Nanobody design against bacterial ribosomal protein bL21

Target, large ribosomal subunit protein bL21: MSYAIIETGGKQYRVEVGRFYDVELLEAEPDSKLTIDKVLFANLDGDISIGQPIVDNASVEVTVLRHLKAKKVIVYKMRPKKKTRRKNGHRQPLSRIMVEAINLSGKAA

Starting nanobody: QVQLQESGGGLVQPGGSLRLSCAASGTIASIDSLGWYRQAPGKERELVASIYKDGEAYYAESVEGRFTISRDNVKNTLYLQMNSLKPEDTAMYYCRDYDSQSWGQGTQVTVSS

Predicted structure:
């Protein structure tokens, strides 16, 4: 099984080829192709590469599908009588990406 | 590697339906991710829908609610059910095996009155 751990927007994502993911907003138009070079870990059919902190010569090709806002997140509400902590929801701008390929030194998955 | 062959395209009126099929020369049960793309004249190839082996599916905004992707691992076939077709859906449709990066030869869908 092939997958990689990438970092973008200060967050890490475990990605597999042919799946979509919602990541921190990217500066690309929908239908644009991007290459993500911050690869922390890669497994290409059992060929494991571990970054220290980044795997050299690794990249993940993606297509930006659309931009969206994350669902409202309410973690905890706080009120005096009910002892509930309330955190107002906020919606992070996100980009939905399709993972097209995981490359390592000329190999792709 | 895997050879893919699309079928089921044709000429249809707006509002009509078509079901595309993509037959694989090998077993698709071991393929994690499969998808349908389309390319209209003068445009780049774009993702229409994809499906993972657990049945999780993605749809492009322009087709969501109208198209349904499915896979039948017993029949070794990927499907795209296209309902409420519009002229904008006119394109060559390709199936893709993400694991092997293989594409089919395409099947033409034409939606016009």
């Amino acid at each position: 099984m092939s997958y990689a751990i990438i970092e973008t927007g200060g967050k890490q994502y475990r990605v597999e080829v042919g799946r979509f993911y919602d990541v921190e907003l990217l500066e690309a138009e929908p239908d644009s192709k991007l290459t993500i070079d911050k690869v922390l870990f890669a497994n290409l059919d059992g060929d494991i590469s571990i970054g220290q902190p980044i795997v050299d010569n690794a990249s993940v090709e993606v297509t930006v599908l659309r931009h969206l806002k994350a669902k409202k997140v309410i973690v905890y509400k706080m009120r005096p009588k009910k002892k509930t902590r309330r955190k107002n929801g906020h919606r992070q701008p996100l980009s939905r990406i399709m993972v097209e390929a995981i490359n390592l030194s000329g190999k792709a998955a | 590697q895997v050879q893919l062959q699309e079928s089921g395209g044709g000429l249809v009126q707006p509002g009509g339906s078509l079901r595309l099929s993509c037959a694989a020369s090998g077993t698709i049960a071991s393929i994690d991710s499969l998808g349908w793309y389309r390319q209209a004249p003068g445009k780049e190839r774009e993702l229409v829908a994809s499906i993972y082996k657990d049945g999780e599916a993605y749809y492009a905004e322009s087709v969501e609610g109208r198209f349904t992707i499915s896979r039948d691992n017993v029949k070794n076939t990927l499907y795209l059910q296209m309902n409420s077709l519009k002229p904008e859906d006119t394109a060559m449709y390709y199936c893709r095996d993400y694991d092997s990066q293989s594409w089919g030869q395409g099947t033409q869908v034409t939606v016009s009155s």

The site lay mostly on the target's strands, where hydrophobic Phe20, Leu65 and Met98 sat among charged Arg19, Arg66 and Glu100. Numbering runs sequentially along each chain, without an antibody scheme. All structures and binding changes described here were computed, and none was measured.

In the binder's CDR1, Ser33 hydrogen-bonded to the backbone of target Gly18. In CDR2, Tyr52 rested against target Arg19, Glu56 formed a salt bridge with that arginine, and Tyr58 covered target Phe20 and Leu65. In CDR3, Arg96 paired with target Glu100, while Tyr98 lay over target Val17, Gly18 and Met98. Framework Tyr37, Leu47 and Glu61 met target Glu100, Met98 and Arg66, respectively. Edits were made to the binder, and each round was compared with the template, the best design up to that point.

Round 1 changed Tyr52 to Trp and Tyr98 to Glu. Predicted engagement of the target by this variant waned. It had no reliable pose, so only the old contacts could guide interpretation. Glutamate may have suited the nonpolar patch at target Val17 and Met98 poorly, though the larger ring beside target Arg19 could also have contributed.

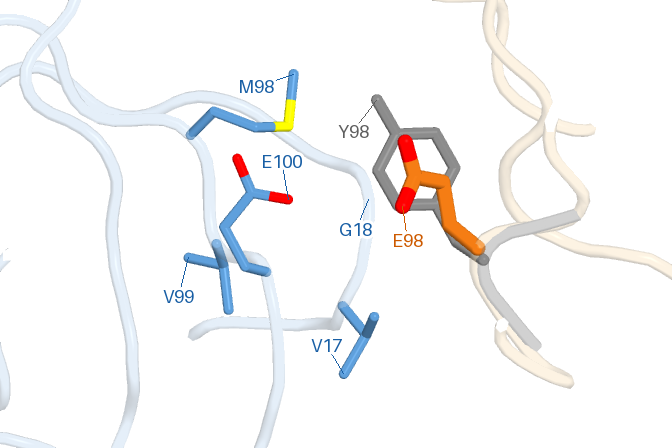
Tyr98 to Glu overlaid on the template pose near target Val17, Gly18 and Met98, with the old side chain gray, the new one orange and target residues blue. Dashes in these pictures mark polar contacts in a single prediction; some don't hold up in repeat predictions, and the text doesn't count them.

Round 2 changed Ser33 to Asn and Tyr52 to Trp. Our calculations indicated that the pair disfavored complex formation, and the binder could not be placed with confidence. Both edits added bulk along target Gly18 and Arg19, possibly disturbing the serine's hydrogen bond to the backbone.

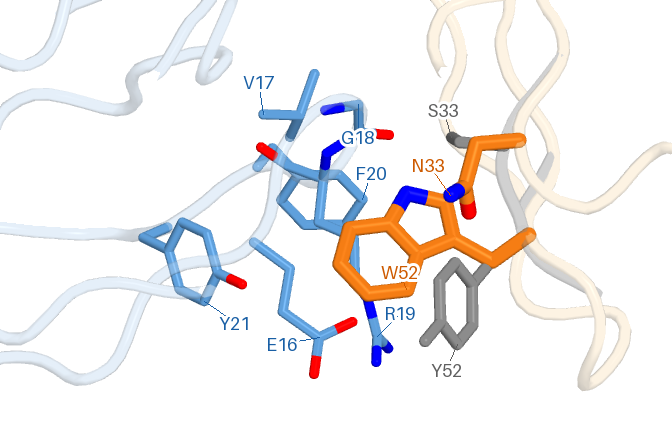
Tyr52 to Trp and Ser33 to Asn overlaid on the template pose near target Gly18, Arg19 and Phe20.

Round 3 changed Ser50 to Asn in CDR2. In the presence of this edit, modelled binding appeared diminished. The serine had only grazed target Gly18 and Met98, and the variant's pose was uncertain, so the contacts offered no explanation.

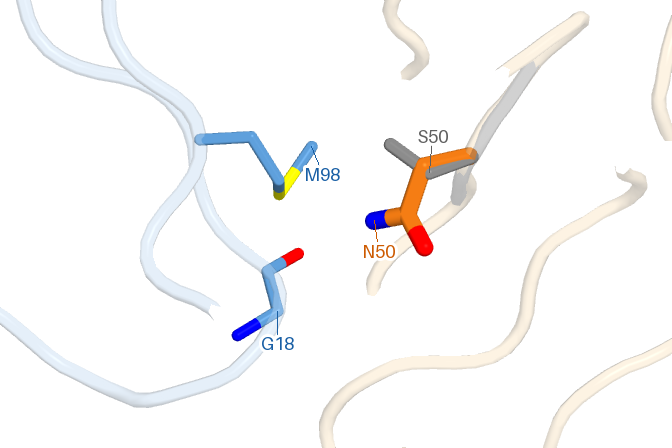
Ser50 to Asn overlaid on the template pose beside target Gly18 and Met98.

Round 4 changed Tyr52 to Arg, Tyr98 to Asp and, also in CDR3, Gln101 to His. Computed engagement of the target waned, with no dependable pose. A positive charge beside target Arg19 and a carboxylate on the nonpolar patch were both plausible liabilities. The glutamine had made only marginal contact with target Glu100.

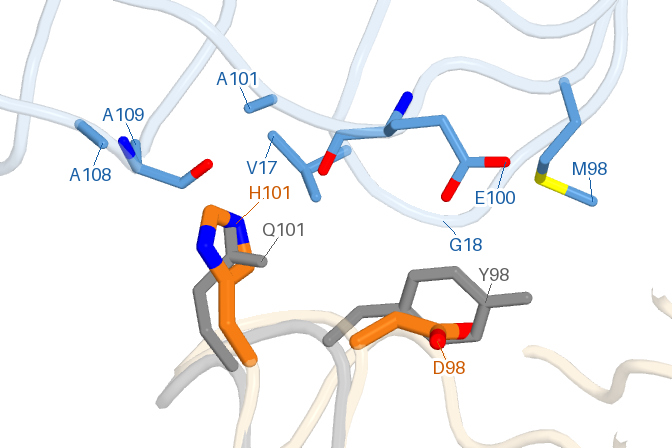
Tyr98 to Asp and Gln101 to His overlaid on the template pose near target Val17, Met98 and Glu100.

Round 5 changed Gln101 to Leu. The calculations indicated that this edit disfavored complex formation. No convincing pose emerged, and the glutamine's faint contact with target Glu100 did little to account for the loss.

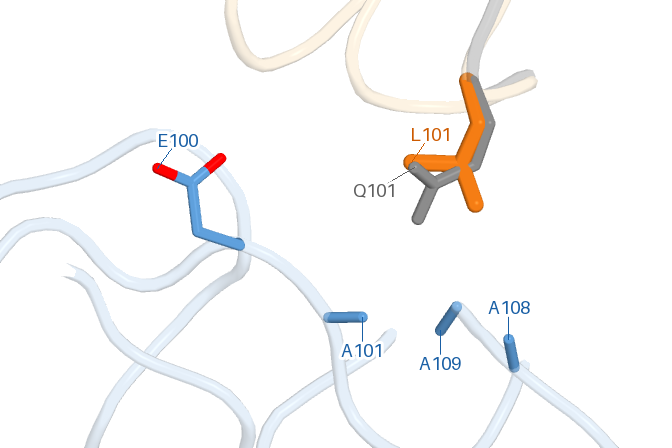
Gln101 to Leu overlaid on the template pose near target Glu100 and Ala109.

Round 6 changed Ser33 to Asn, Tyr58 to Phe and Gln101 to Phe. With these edits, predicted binding appeared diminished, and the pose was unresolved. Phenylalanine retained the ring that had covered target Phe20 and Leu65, but the effect of dropping the hydroxyl could not be separated from the other edits.

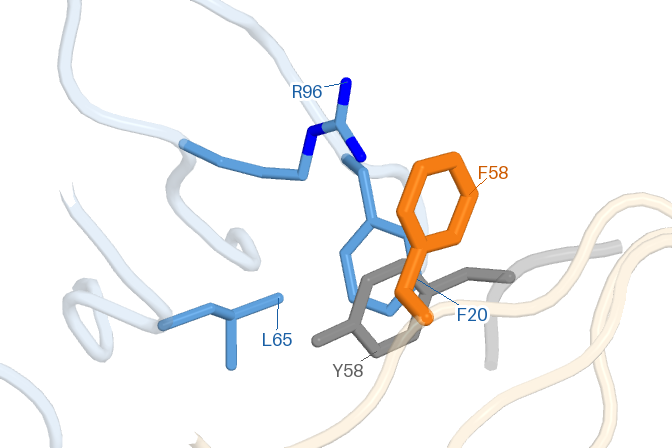
Tyr58 to Phe beside target Phe20, Leu65 and Arg96.

Round 7 changed Tyr52 to Thr and Tyr98 to Gly. Modelled engagement by the variant waned, and its placement was unreliable. Removing both rings probably gave up packing against target Arg19 and the Val17 patch, while glycine may also have loosened CDR3.

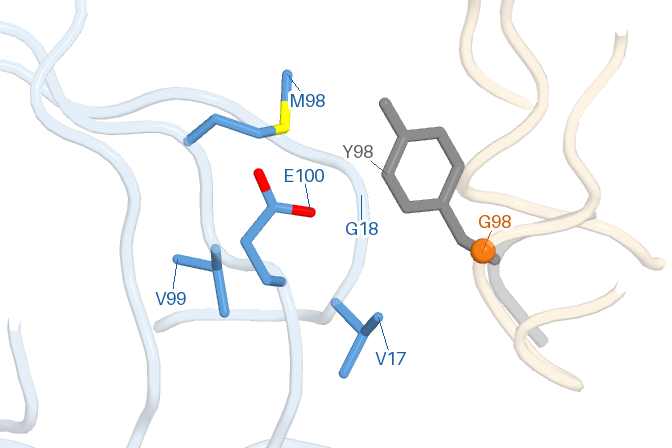
Tyr98 to Gly overlaid on the template pose near target Val17, Gly18 and Met98.

Round 8 changed Ser33 to Gln and Arg96 to His. Our calculations indicated that these edits disfavored complex formation, leaving no trustworthy pose. Histidine, shorter and mostly neutral, was unlikely to sustain the salt bridge to target Glu100, and glutamine may have been too long for the serine's place against target Gly18.

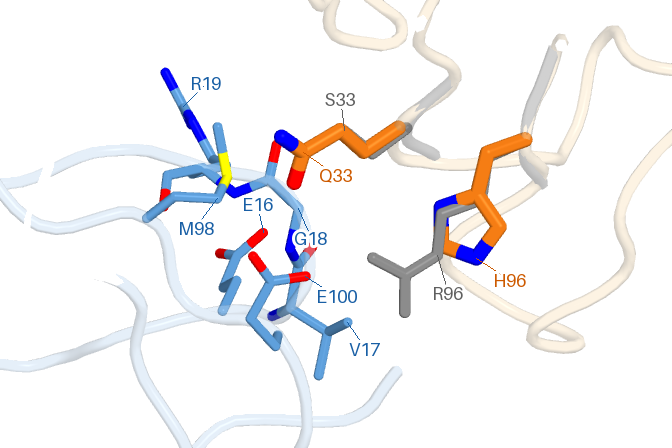
Ser33 to Gln and Arg96 to His overlaid on the template pose near target Gly18 and Glu100.

Round 9 changed Ser50 to Thr. In its presence, computed binding appeared diminished. The edit added only a methyl group near target Gly18 and Met98, and without a firm pose the cause stayed unclear.

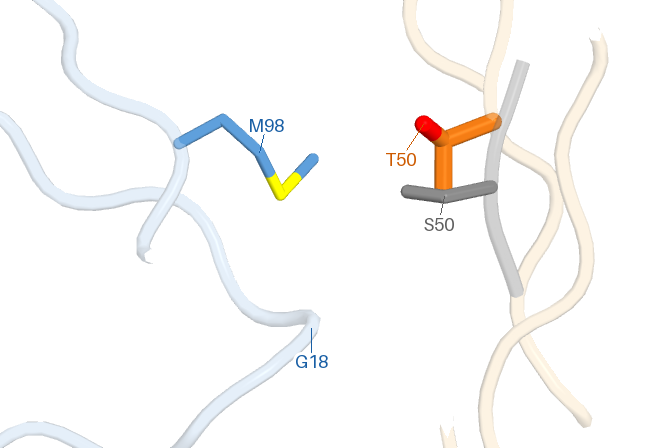
Ser50 to Thr beside target Gly18 and Met98.

Round 10 changed Tyr52 to Trp, Arg96 to Lys and Tyr98 to Asn. Predicted engagement waned, again without a credible pose, and the starting design remained the template. Lysine kept the charge facing target Glu100 but lacked arginine's broad hydrogen-bonding group, and asparagine offered little surface to the nonpolar patch.

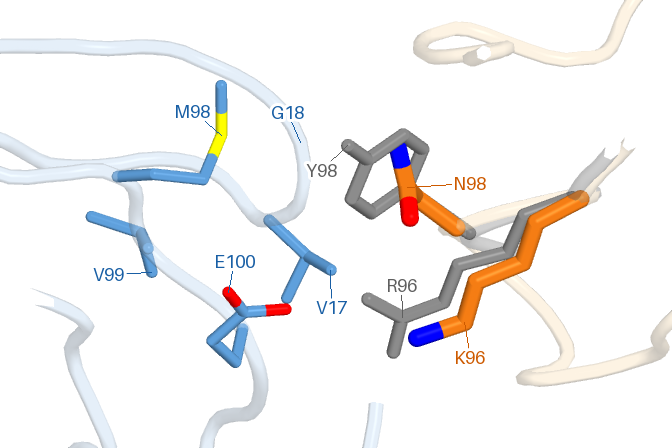
Tyr98 to Asn and Arg96 to Lys overlaid on the template pose near target Val17, Met98 and Glu100.

Round 11 changed Asp32 to Lys in CDR1 and Tyr58 to Leu. The calculations indicated that the pair strongly favored complex formation. The aspartate had made no stable contact, whereas lysine formed a salt bridge with target Glu16. Leucine kept the packing against target Phe20 and Leu65 and also reached the target's Arg96 and Met98, while binder Gln101 settled against target Ala109. Charge complementarity and a better aliphatic fit could each have helped. Both edits entered the template.

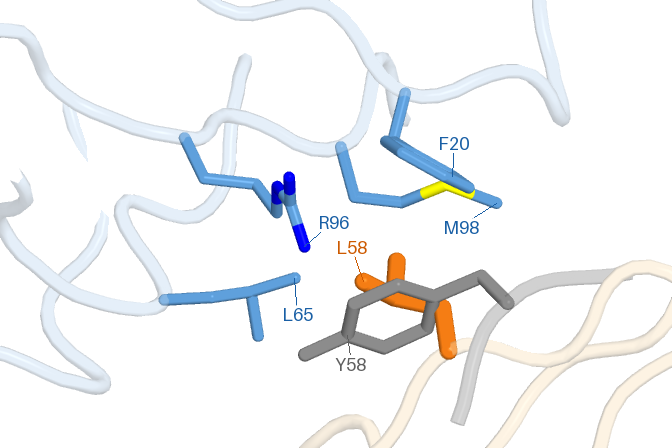
Tyr58 to Leu among target Phe20, Leu65, Arg96 and Met98.

Round 12 changed Ser50 to Lys and Arg96 to His. With these edits, modelled binding appeared greatly diminished, and no secure pose was found. In the template, binder Arg96 had held target Glu100 by both a salt bridge and a hydrogen bond to its backbone. Histidine probably forfeited that grip, and lysine may have pushed a charge against target Met98.

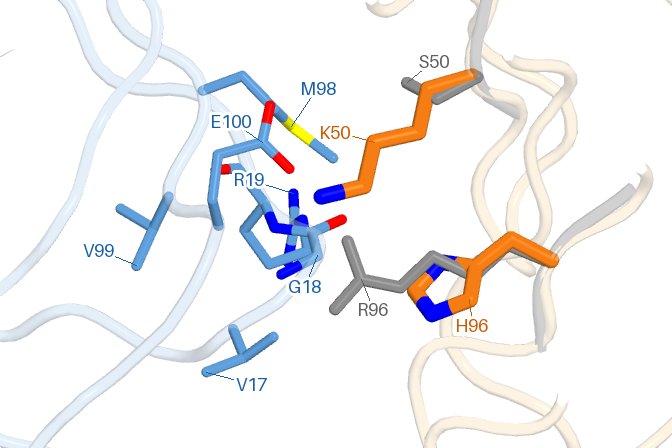
Ser50 to Lys and Arg96 to His overlaid on the template pose near target Gly18, Met98 and Glu100.

Round 13 changed Tyr59 to Asn in CDR2. Predicted engagement of the target intensified. Both residues hydrogen-bonded to target Arg66 through their own backbone, but binder Glu61 now formed a salt bridge with that arginine. The benefit therefore seemed indirect, perhaps because the smaller side chain let this stretch settle differently. Asn59 was carried forward.

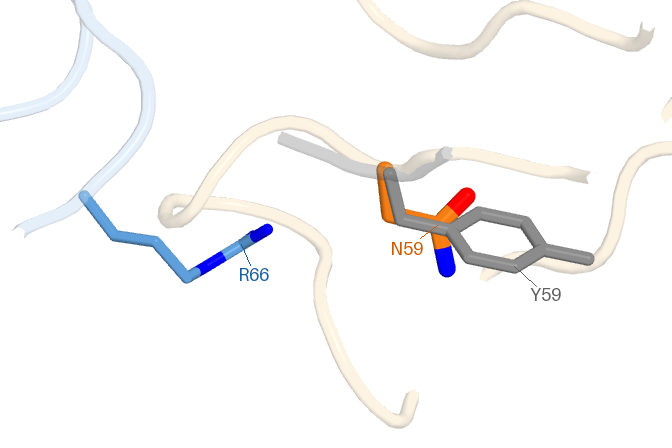
Tyr59 to Asn beside target Arg66.

Round 14 changed Ser50 to Asn, Tyr52 to Gln and Leu58 to Val. Our calculations indicated that this combination favored complex formation. Where tyrosine had simply leaned on target Arg19, glutamine hydrogen-bonded to it and to the target's Gly18 backbone, and packed against Arg19 and Phe20. Valine still covered target Phe20 and Leu65 but left Met98, against which binder Asn50 now packed. Binder Tyr98 also lost contact with Met98, and the Glu61 salt bridge disappeared.

All three edits entered the template. Asn50 had been unfavorable alone in round 3, so its effect may have depended on its neighbors, with smaller residues at 52 and 58 perhaps making room for it.

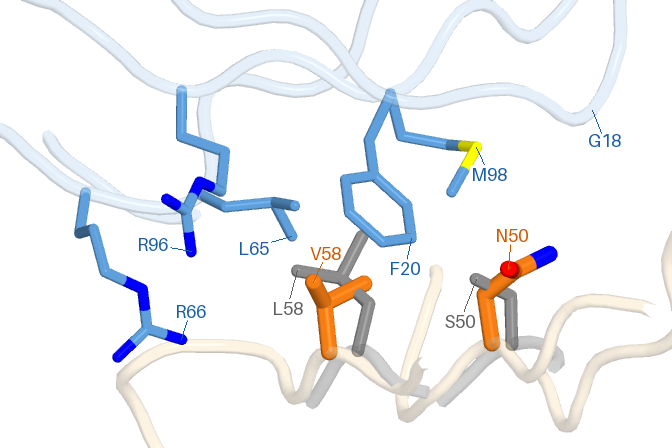
Leu58 to Val and Ser50 to Asn near target Phe20, Leu65 and Met98.

Round 15 changed Gln52 to Phe. In the presence of this edit, computed binding appeared sharply diminished. The ring packed against target Arg19, Phe20 and Met98, and binder Tyr98 regained Met98, but the hydrogen bonds to target Gly18 and Arg19 were gone. This single edit suggested that polar bonding mattered more here than extra hydrophobic contact.

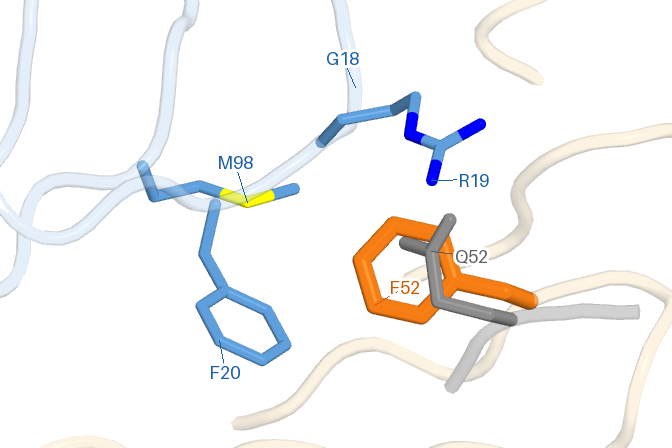
Gln52 to Phe among target Gly18, Arg19, Phe20 and Met98.

Round 16 changed Gln52 to Lys and Tyr98 to Val. Modelled engagement waned markedly. Lysine touched only target Phe20, losing the glutamine's hydrogen bonds and bringing a like charge near target Arg19. Binder Asn50 gained contact with Phe20 as binder Glu56 lost it. Valine kept target Val17 and Gly18 covered and added Met98, so position 52 seemed the likelier cause, although neither edit was tested alone.

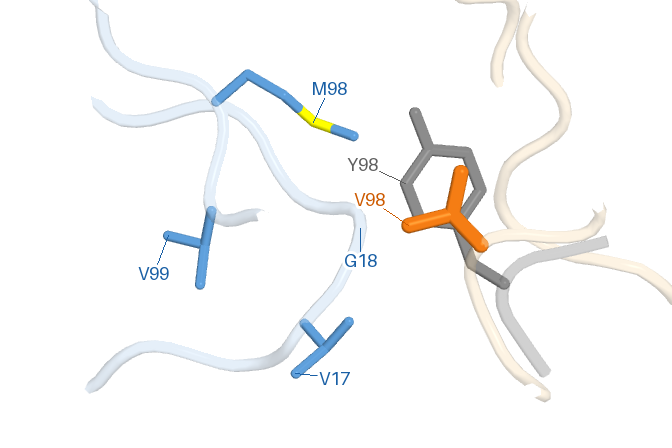
Tyr98 to Val beside target Val17, Gly18 and Met98.

Round 17 changed Lys32 to Val, Ser33 to Asp and Gln101 to Thr. The calculations indicated that these edits strongly disfavored complex formation, and no pose could be trusted. In this template, the lysine only brushed target Glu16, as the glutamine did target Val17 and Ala109. Suspicion thus fell on replacing the serine bonded to target Gly18, and on making CDR1 more negative near target Glu16.

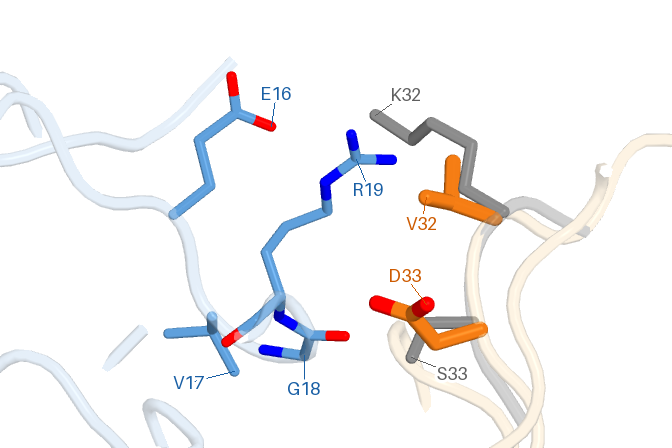
Ser33 to Asp and Lys32 to Val overlaid on the template pose near target Glu16 and Gly18.

Round 18 changed Gln101 to Val. With this edit, predicted binding appeared essentially unaffected. Valine made no lasting contact, but the glutamine had scarcely reached target Val17 and Ala109, so little was at stake. The template stayed as it was.

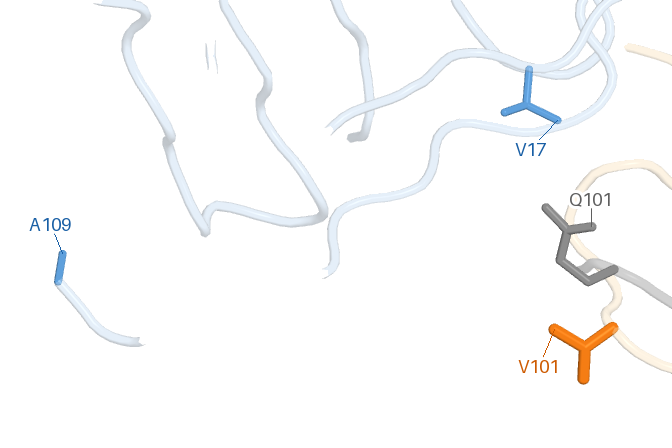
Gln101 to Val near target Val17 and Ala109.

The best design came from round 14 and carried Lys32, Asn50, Gln52, Val58 and Asn59. It had a confidently modelled interface and was predicted to bind far better than the start.

Final nanobody: QVQLQESGGGLVQPGGSLRLSCAASGTIASIKSLGWYRQAPGKERELVANIQKDGEAVNAESVEGRFTISRDNVKNTLYLQMNSLKPEDTAMYYCRDYDSQSWGQGTQVTVSS

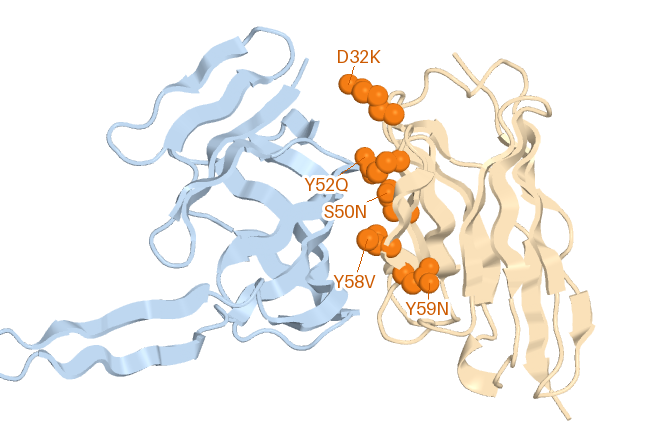
The final complex, with the target pale blue, the binder pale orange and side chains that differ from the start shown as orange spheres.

The predictions favored a binder that hydrogen-bonded along target Gly18 and Arg19, through a small hydroxyl at 33 and a neutral amide at 52. Target Phe20 and Leu65 suited a compact aliphatic residue at 58, with binder Leu47 and Asn50 against target Met98 and Tyr98 over target Val17. Target Glu100 was held by binder Arg96 and Tyr37. Asn was preferred to Tyr at 59, whose backbone bonded to target Arg66. The framework contributed too: binder Glu64 paired with target Arg66, Glu44 and Arg45 engaged target Lys33, and Glu61 and Ser62 bonded to target Asp31. Lysine at 32 accompanied a large predicted gain, though its salt bridge did not persist, and position 101 offered no improvement.

The clearest thing to avoid was trading the hydrogen bonds of Gln52 for an aromatic ring, and a positive charge there also looked unfavorable. Every variant that replaced binder Ser33, Arg96 or Tyr98 fared worse in the predictions, but always alongside other edits, so keeping them was prudent without being proven necessary. Position 50 was best changed together with its CDR2 neighbors.